# A helical minibinder against an integrase SAM-like domain

The site poses a problem of mixed chemistry: arginines and lysines lie beside aromatic, aliphatic and uncharged polar side chains, spread over helices and loops. The target is an integrase SAM-like N-terminal domain-containing protein from Gammaproteobacteria, possibly one domain of it. A 93-residue minibinder meets it through its second and third helices.

Target sequence: MRPANQYQAEKHMEHLLSRKLTGNRHTKVKEHTRRAKRIAAIIWTQFQVGPYQYQIKHLHWYLHSQTKHLKPATRYRYWLTIKNILKALNKEAGWIGQLQGTWIKPEGAKHHVTTKD

Starting binder: QDLYYRFRIELEEAIEAIRQQGGLSEEEEDEAFMDIRTYFMIAFRNLLRRQIAAQGGNPDSEASQEQIRAELERFNSFLDEFFEEAQEAEEQA

Predicted structure:
């Protein structure tokens, strides 16, 4: 069901990850869940979709526009959280290639990649 | 214009409160900035919906939702500039 507000979107994300992150360390599960709920809140605010309605464009929008002012190491941690969301949705293999950018390295874009920023 | 000025004041107060805490790691500061960004995105959308309703419009109509989305994109650019300026000021201090 499509969430009616940002709070419901966060709850849908929390439920999704609680079922799928069983192999991760407990501390990392909590951090990924916290970041994922923030991702869900902002994506809902902009697009009125929850995690089960995500398209590639929603996650790319988040990575590109919502994390650009974070330090590279923090931006990378949000990328790891996005990858866990993709795993939980069974979309990683199909979508990860279209979600490349400077966020995939913890040191950031120390040298320009001509077309993949 | 006056609306963005008022939000800038609130944003500056929020950033000052974070910096007054002291002892935050780079990650903790970034997470606090993300909390601030999330809060103001939500607050701005709610304000736009209230303004549409006060003018007799339907904030849930397709036209209103498209207008709100466009205004959120502009506000998002404002937030980008604000946080860029805030980081530059910190580096010079």
């Amino acid at each position: 069901m499509r969430p009616a507000n940002q709070y419901q979107a966060e709850k849908h994300m929390e439920h999704l990850l609680s079922r799928k992150l069983t192999g991760n360390r407990h501390t990392k599960v909590k951090e990924h869940t916290r970041r994922a709920k923030r991702i869900a809140a902002i994506i809902w605010t902009q697009f009125q979709v929850g995690p089960y309605q995500y398209q590639i464009k929603h996650l790319h929008w988040y990575l590109h526009s919502q994390t650009k002012h974070l330090k590279p190491a923090t931006r990378y941690r949000y990328w790891l959280t996005i990858k866990n969301i993709l795993k939980a949705l069974n979309k990683e293999a199909g979508w990860i290639g279209q979600l490349q950018g400077t966020w995939i390295k913890p040191e950031g874009a120390k040298h320009h990649v001509t077309t993949k920023d | 214009q006056d609306l963005y000025y008022r939000f800038r004041i609130e944003l500056e107060e929020a950033i000052e409160a974070i910096r007054q805490q002291g002892g935050l790691s780079e990650e903790e500061e970034d997470e606090a900035f993300m909390d601030i960004r999330t809060y103001f995105m939500i607050a701005f959308r709610n304000l736009l919906r209230r303004q549409i309703a006060a003018q007799g419009g339907n904030p849930d109509s397709e036209a209103s939702q498209e207008q709100i989305r466009a205004e959120l994109e502009r506000f998002n650019s404002f937030l980008d500039e604000f946080f860029e300026e805030a980081q530059e000021a910190e580096e010079q201090a």

Nothing here has been tested at the bench, and all structures and effects on binding are computed. Each trial is compared with the reference, the best design up to that point. Changes always refer to binder residues.

## Helix 2 and the arginine-rich face

Trial 1 is Glu31Ser/Met34Thr/Gln65Glu. In helix 2, Glu31 forms salt bridges with target Arg34 and Arg38 and a hydrogen bond with Tyr78, while Met34 rests against target Arg38, Leu70 and Tyr78. Gln65, in helix 3, grazes target Gln48. The variant's predicted association with the target is far weaker than the reference's. No reliable pose emerges. Lost charge pairing and packing are plausible causes, but the changes cannot be separated.

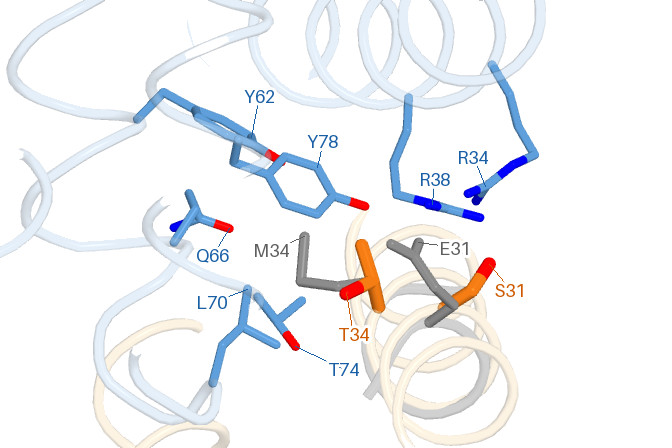
Glu31Ser/Met34Thr laid onto the earlier pose near target Arg34, Arg38, Leu70 and Tyr78, with old side chains gray, new ones orange and target residues blue. In every panel, a dashed line is a polar contact in that particular model; the text goes by what most predictions agree on, which may be fewer bonds.

Trial 2, Glu31Trp, replaces only that glutamate. Predicted binding worsens sharply. The indole lies against target Arg34 and Arg35, but the salt bridges and hydrogen bond disappear, and binder Met34 loses target Tyr78. Aromatic contact seems a poor substitute for a carboxylate here.

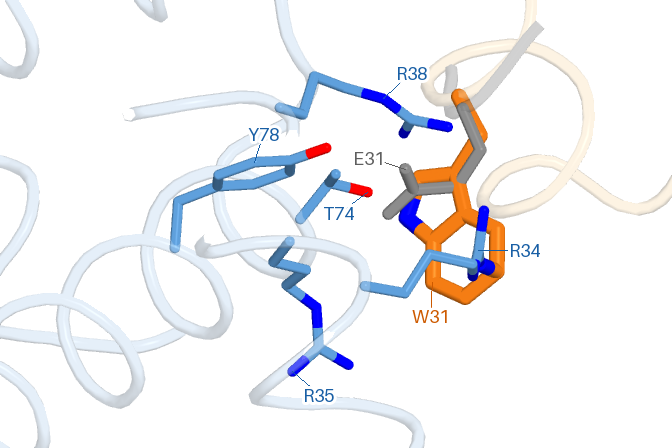
Glu31Trp with target Arg34, Arg35, Arg38 and Tyr78.

Trial 3, Thr38Ser, removes a methyl group from a helix 2 residue that only brushes target Arg38, Ala41 and Ile42. The complex is expected to form more readily, and this variant becomes the reference. Ser38 settles against target Ile42, although binder Ile42 and Asp80 lose their packing on target Thr45 and His69, respectively. The smaller side chain may let the helices sit more comfortably together.

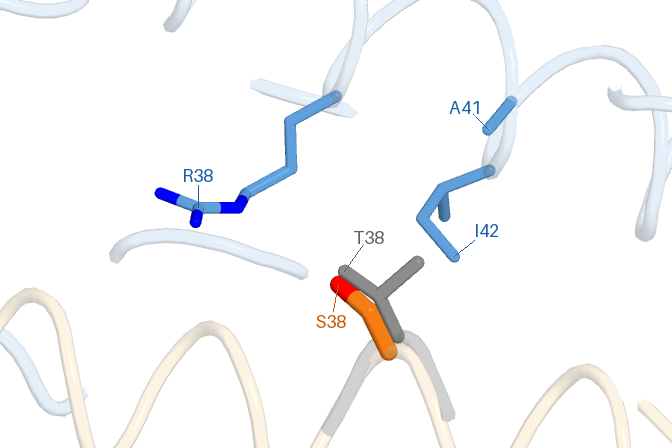
Thr38Ser with target Arg38, Ala41 and Ile42.

## The target's His69 loop

Trial 4, Phe83Asn, alters a helix 3 ring that leans on target His69. The upshot is that predicted binding deteriorates. Asn83 still touches His69, and binder Glu84 and Gln87 gain contacts with it. A small amide probably covers the imidazole less well than a phenyl ring does.

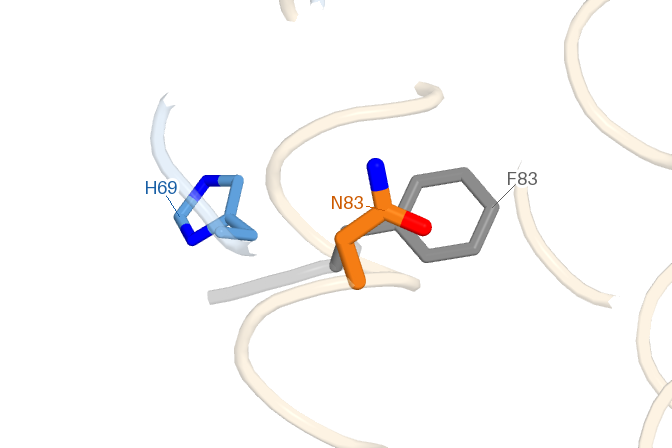
Phe83Asn with target His69.

Trial 5, Phe33Ser, concerns a helix 2 residue in marginal contact with the same histidine. The variant is predicted to bind about as strongly, so the reference stays. Ser33 makes a hydrogen bond to target His69, but an exposed bond must compete with water and may be worth little.

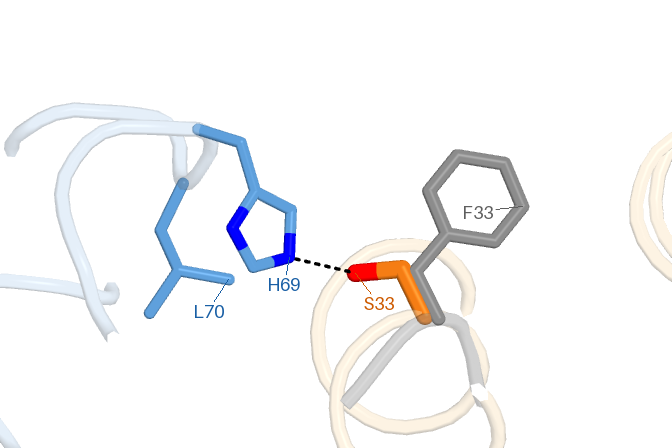
Phe33Ser with target His69 and Leu70.

## Contacts across helices 2 and 3

Trial 6 is Ile42Ala/Arg45Val/Asn76Tyr. In helix 2, Ile42 touches target Gln6 and Arg45 lies along target Trp44 and Thr45; in helix 3, Asn76 hydrogen-bonds to target Gln46 and Gln66. The model suggests that affinity ends up far lower than before. It finds no dependable placement for the binder. Reduced packing or crowding by the tyrosine could each contribute.

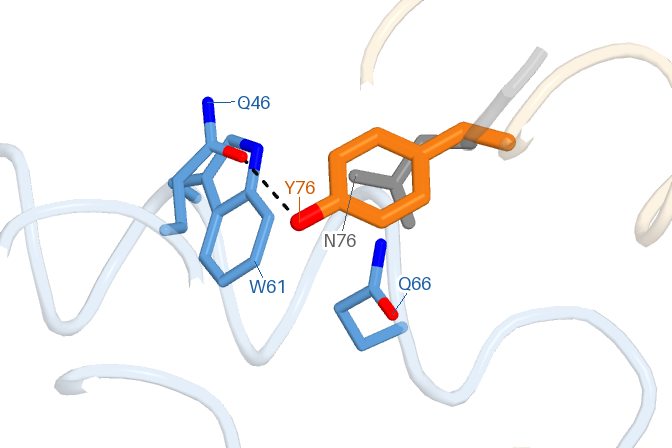
Asn76Tyr with target Gln46, Trp61 and Gln66.

Trial 7 is Glu27Asp/Glu29Arg/Leu72Phe. Glu27, early in helix 2, pairs with target Arg77 and packs against it, close to the like charge of target Glu31. Glu29 skims target Lys71, and Leu72 in helix 3 contacts target Thr45 and Gln46. The modelled interaction is much weaker than in the reference. Asp27 keeps the salt bridge without the packing, Arg29 finds no lasting partner, and Phe72 keeps the leucine's neighbours. These modest shifts do not explain so large a loss.

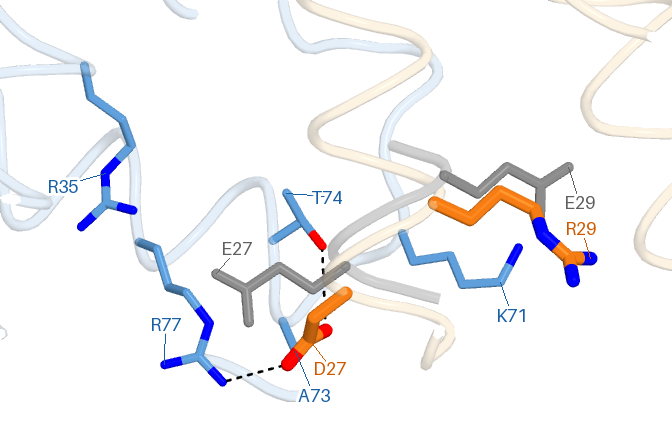
Glu27Asp/Glu29Arg with target Lys71, Thr74 and Arg77.

Trial 8, Glu27Trp/Arg45Ser/Asn76His, revisits the residues facing target Arg77, Trp44 and Thr45, and Gln46 and Gln66. Computed binding worsens greatly. Trp27 lies on target Ala73 and Arg77 with no salt bridge, and Ser45 hardly reaches target Thr45. His76 hydrogen-bonds to target Gln66 and the Ser65 backbone. The lost ion pair and lost cover over Trp44 may both matter, though neither is isolated.

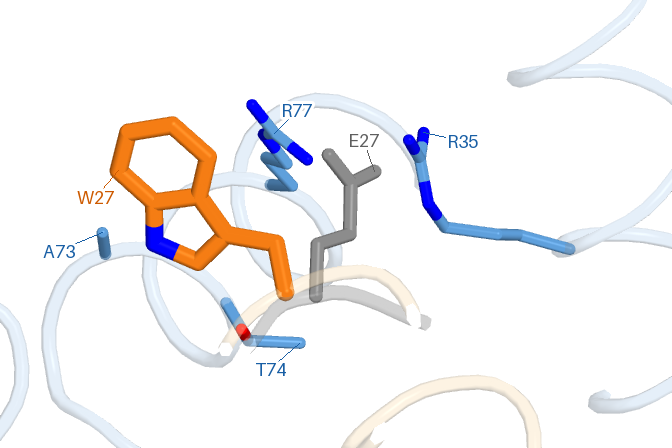
Glu27Trp with target Ala73, Thr74 and Arg77.

## Around target Arg38 and Lys71

Trial 9, Asp35Tyr, replaces a helix 2 residue that forms a salt bridge with target Arg38. The complex is predicted to form about as readily, and the reference is unchanged. Tyr35 makes only glancing contact with the arginine. This bridge appears dispensable, perhaps because binder Glu31 already pairs with Arg38.

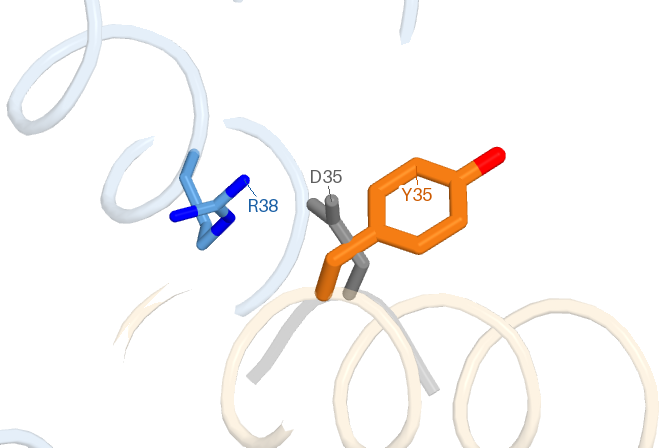
Asp35Tyr with target Arg38.

Trial 10 is Glu31Asn/Ser38Ala/Arg69Glu. Glu31 engages target Arg34, Arg38 and Tyr78, and Ser38 touches target Ile42. Arg69, in helix 3, hydrogen-bonds to target Gln48 and the Gln46 backbone. On balance, predicted binding deteriorates. Asn31 hydrogen-bonds to target Arg38 and Tyr78 but cannot form salt bridges, Ala38 keeps the Ile42 contact, and Glu69 loses the arginine's hydrogen bonds. The amide may partly stand in for the carboxylate, but individual effects are unresolved.

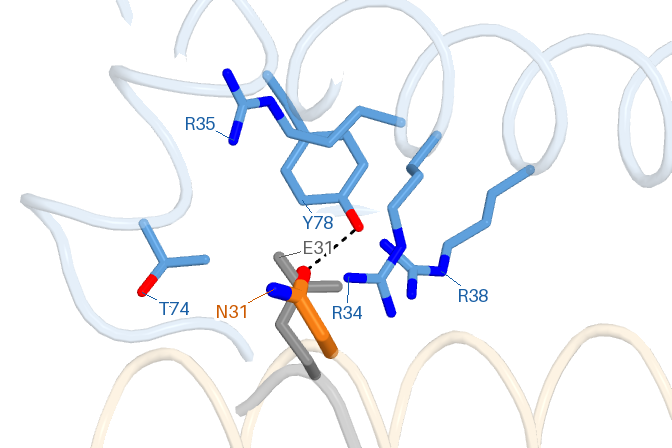
Glu31Asn with target Arg34, Arg38 and Tyr78.

Trial 11 is Glu31Asp/Met34Asp/Ile42Phe. It alters the same glutamate, the methionine lying against target Arg38, Leu70 and Tyr78, and the isoleucine beside target Gln6. The variant is expected to bind far less strongly. Its position on the target becomes uncertain. Asp31 may be too short, Asp34 puts charge against nonpolar surface, and Phe42 adds bulk; any of these could be responsible.

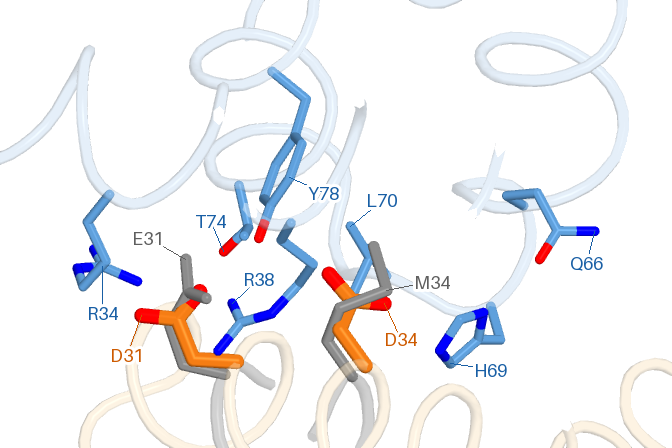
Glu31Asp/Met34Asp laid onto the earlier pose near target Arg34, Arg38, Leu70 and Tyr78.

Trial 12 is Asp30Phe. This helix 2 aspartate nestles against target Leu70, Lys71 and Thr74, pairing with the lysine's charge and hydrogen-bonding to its backbone and to Thr74. The model puts affinity far lower than before. No credible pose remains. A phenyl ring can make none of those polar interactions and is probably too large for the niche.

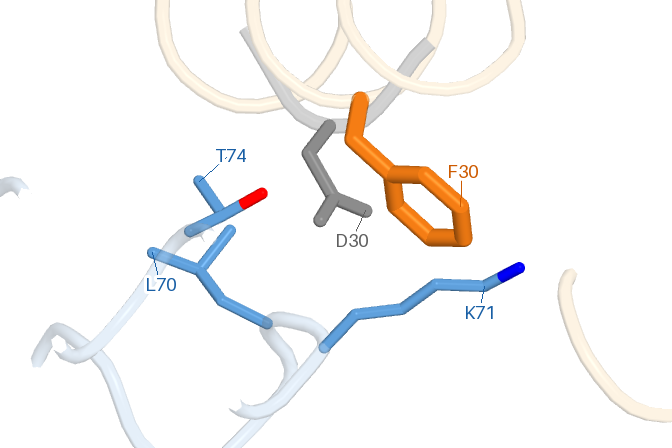
Asp30Phe with target Leu70, Lys71 and Thr74.

Trial 13, Glu31Tyr, again replaces the partner of target Arg34, Arg38 and Tyr78. The predicted association is far weaker than the reference's. Tyr31 hydrogen-bonds to target Arg35 and packs against Arg35 and Tyr78, but the salt bridges are gone. As with tryptophan, a ring apparently cannot make up for the missing charge.

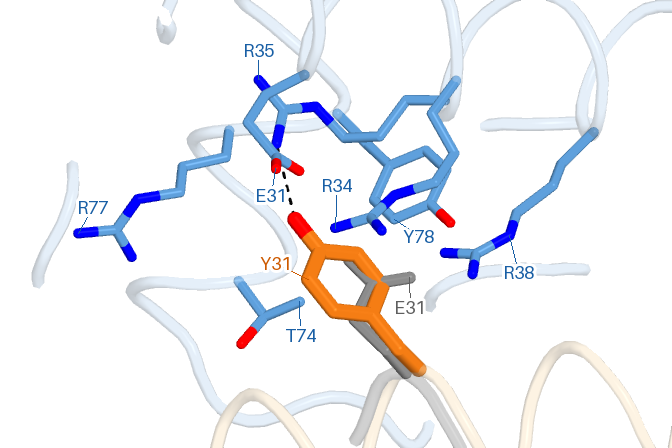
Glu31Tyr with target Arg34, Arg35, Arg38 and Tyr78.

## The two ends of the helix 2 contact

Trial 14, Met41Phe, changes a residue that contacts target Ile42. Predicted binding improves, and the variant becomes the reference. Phe41 keeps that contact and extends to target Thr45, Gln46 and Trp61. Binder Ile42 regains target Thr45, and binder Glu73 gains a hydrogen bond to target Gln46. The rigid ring probably fills a partly hydrophobic hollow that methionine left open.

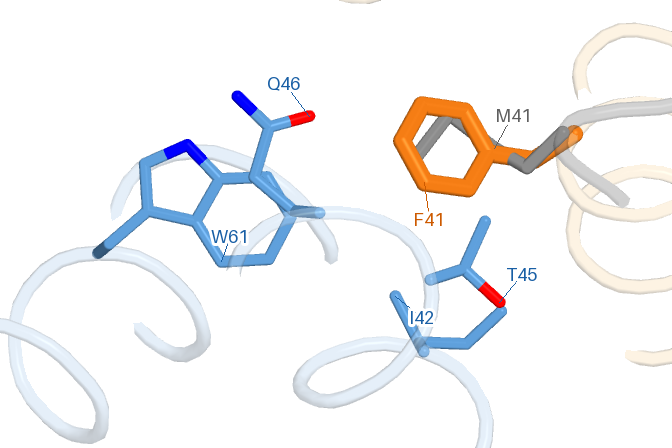
Met41Phe with target Ile42, Thr45, Gln46 and Trp61.

Trial 15, Glu26Tyr, alters a residue at the start of helix 2 that lies against target Lys71. The complex is expected to form much less readily. The model cannot place this variant with confidence. Losing an acid beside the lysine may matter, but the original contact alone does not account for an effect this large.

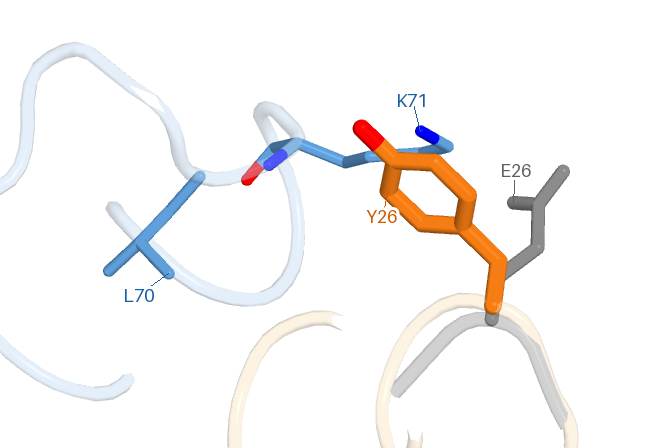
Glu26Tyr laid onto the earlier pose near target Leu70 and Lys71.

Trial 16 is Asp35Ala/Arg45Tyr/Gln87Arg. Asp35 pairs with target Arg38. Arg45 lies on target Trp44 and Thr45 and hydrogen-bonds to the Thr45 backbone. Gln87, in helix 3, just reaches target His69 and Lys71. The net result is that predicted binding improves, and all three changes enter the reference.

Ala35 gives up the salt bridge, while Tyr45 keeps the packing on Trp44 and Thr45. Arg87 hydrogen-bonds to the His69 backbone and lies against Lys71 despite their like charges. Binder Glu26 now pairs with target Lys71, and binder Met34 reaches target Tyr62. Aromatic packing and the new polar contacts may help, but no single change can be credited.

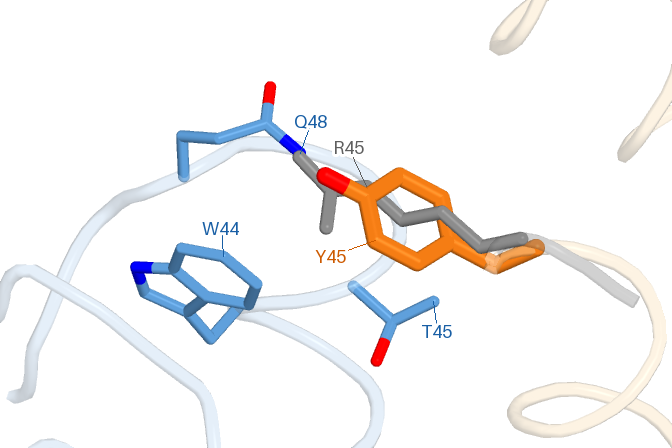
Arg45Tyr with target Trp44, Thr45 and Gln48.

Trial 17, Asn46Arg, lengthens a helix 2 residue that has no persistent target contact. The variant is predicted to bind about as strongly and is not kept. Arg46 hydrogen-bonds to target Gln6, a peripheral gain perhaps offset by the cost of ordering a flexible side chain.

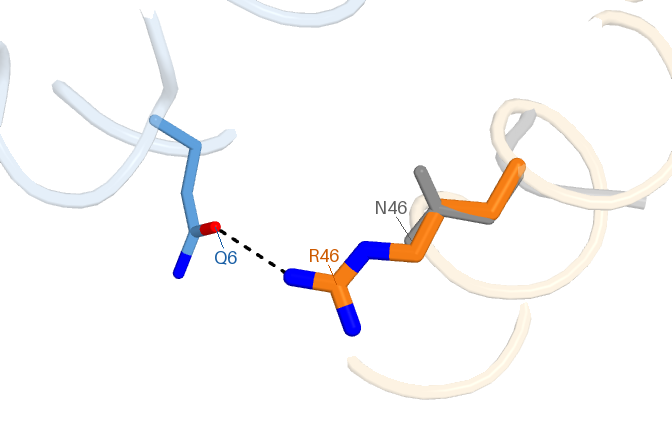
Asn46Arg with target Gln6.

## Around target Tyr78

Trial 18, Glu31Lys, reverses the charge of a residue that now bridges to target Arg34, Arg35 and Arg38 while bonding to Tyr78. The model suggests a far lower affinity than before. It yields no trustworthy pose. Repulsion from the arginines probably compounds the loss of the salt bridges.

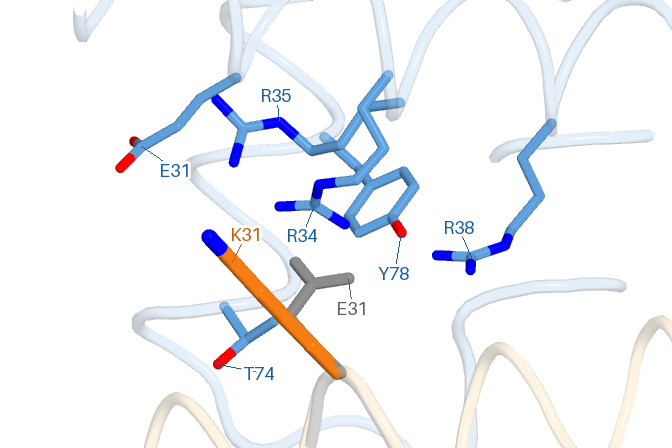
Glu31Lys laid onto the earlier pose near target Arg34, Arg35, Arg38 and Tyr78.

Trial 19, Met34Asn, replaces a side chain now surrounded by target Arg38, Tyr62, His69, Leu70 and Tyr78. The computed interaction is far weaker than in the reference. No well-defined complex is found. As threonine and aspartate also suggest in their combined trials, a short polar residue seems unable to fill this pocket.

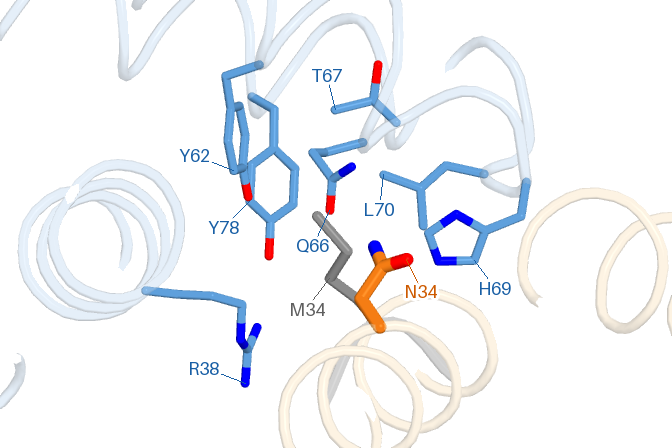
Met34Asn laid onto the earlier pose near target Arg38, Tyr62, His69, Leu70 and Tyr78.

## The whole interface

The best design overall comes from trial 16 and carries Asp35Ala/Thr38Ser/Met41Phe/Arg45Tyr/Gln87Arg. It is predicted to bind far better than the starting design, with a confidently modelled interface.

Final binder: QDLYYRFRIELEEAIEAIRQQGGLSEEEEDEAFMAIRSYFFIAFYNLLRRQIAAQGGNPDSEASQEQIRAELERFNSFLDEFFEEAREAEEQA

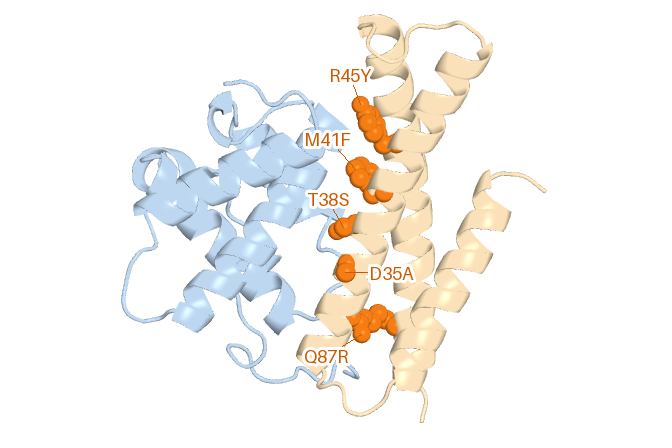
The final complex, with the target pale blue, the binder pale orange and side chains that differ from the start as orange spheres.

The predictions favor a binder anchored by helix 2, with Glu26 beside target Lys71, Asp30 against target Lys71 and Thr74, and Glu31 among the arginines and Tyr78. They favor a long nonpolar Met34 against target Leu70 and Tyr78, a small Ser38 facing target Ile42, and an aromatic Phe41 reaching target Trp61. In helix 3, phenylalanine is preferred to asparagine at 83, against target His69. Support for Glu27, Tyr45, Arg69, Asn76 and Arg87 is less direct, coming only from combined changes.

Positions 33, 35 and 46 tolerate the changes tried, and added hydrogen bonds at the rim bring no predicted gain. The predictions argue against aromatic rings at 26, 30 or 31, a positive charge at 31, and short polar side chains at 34.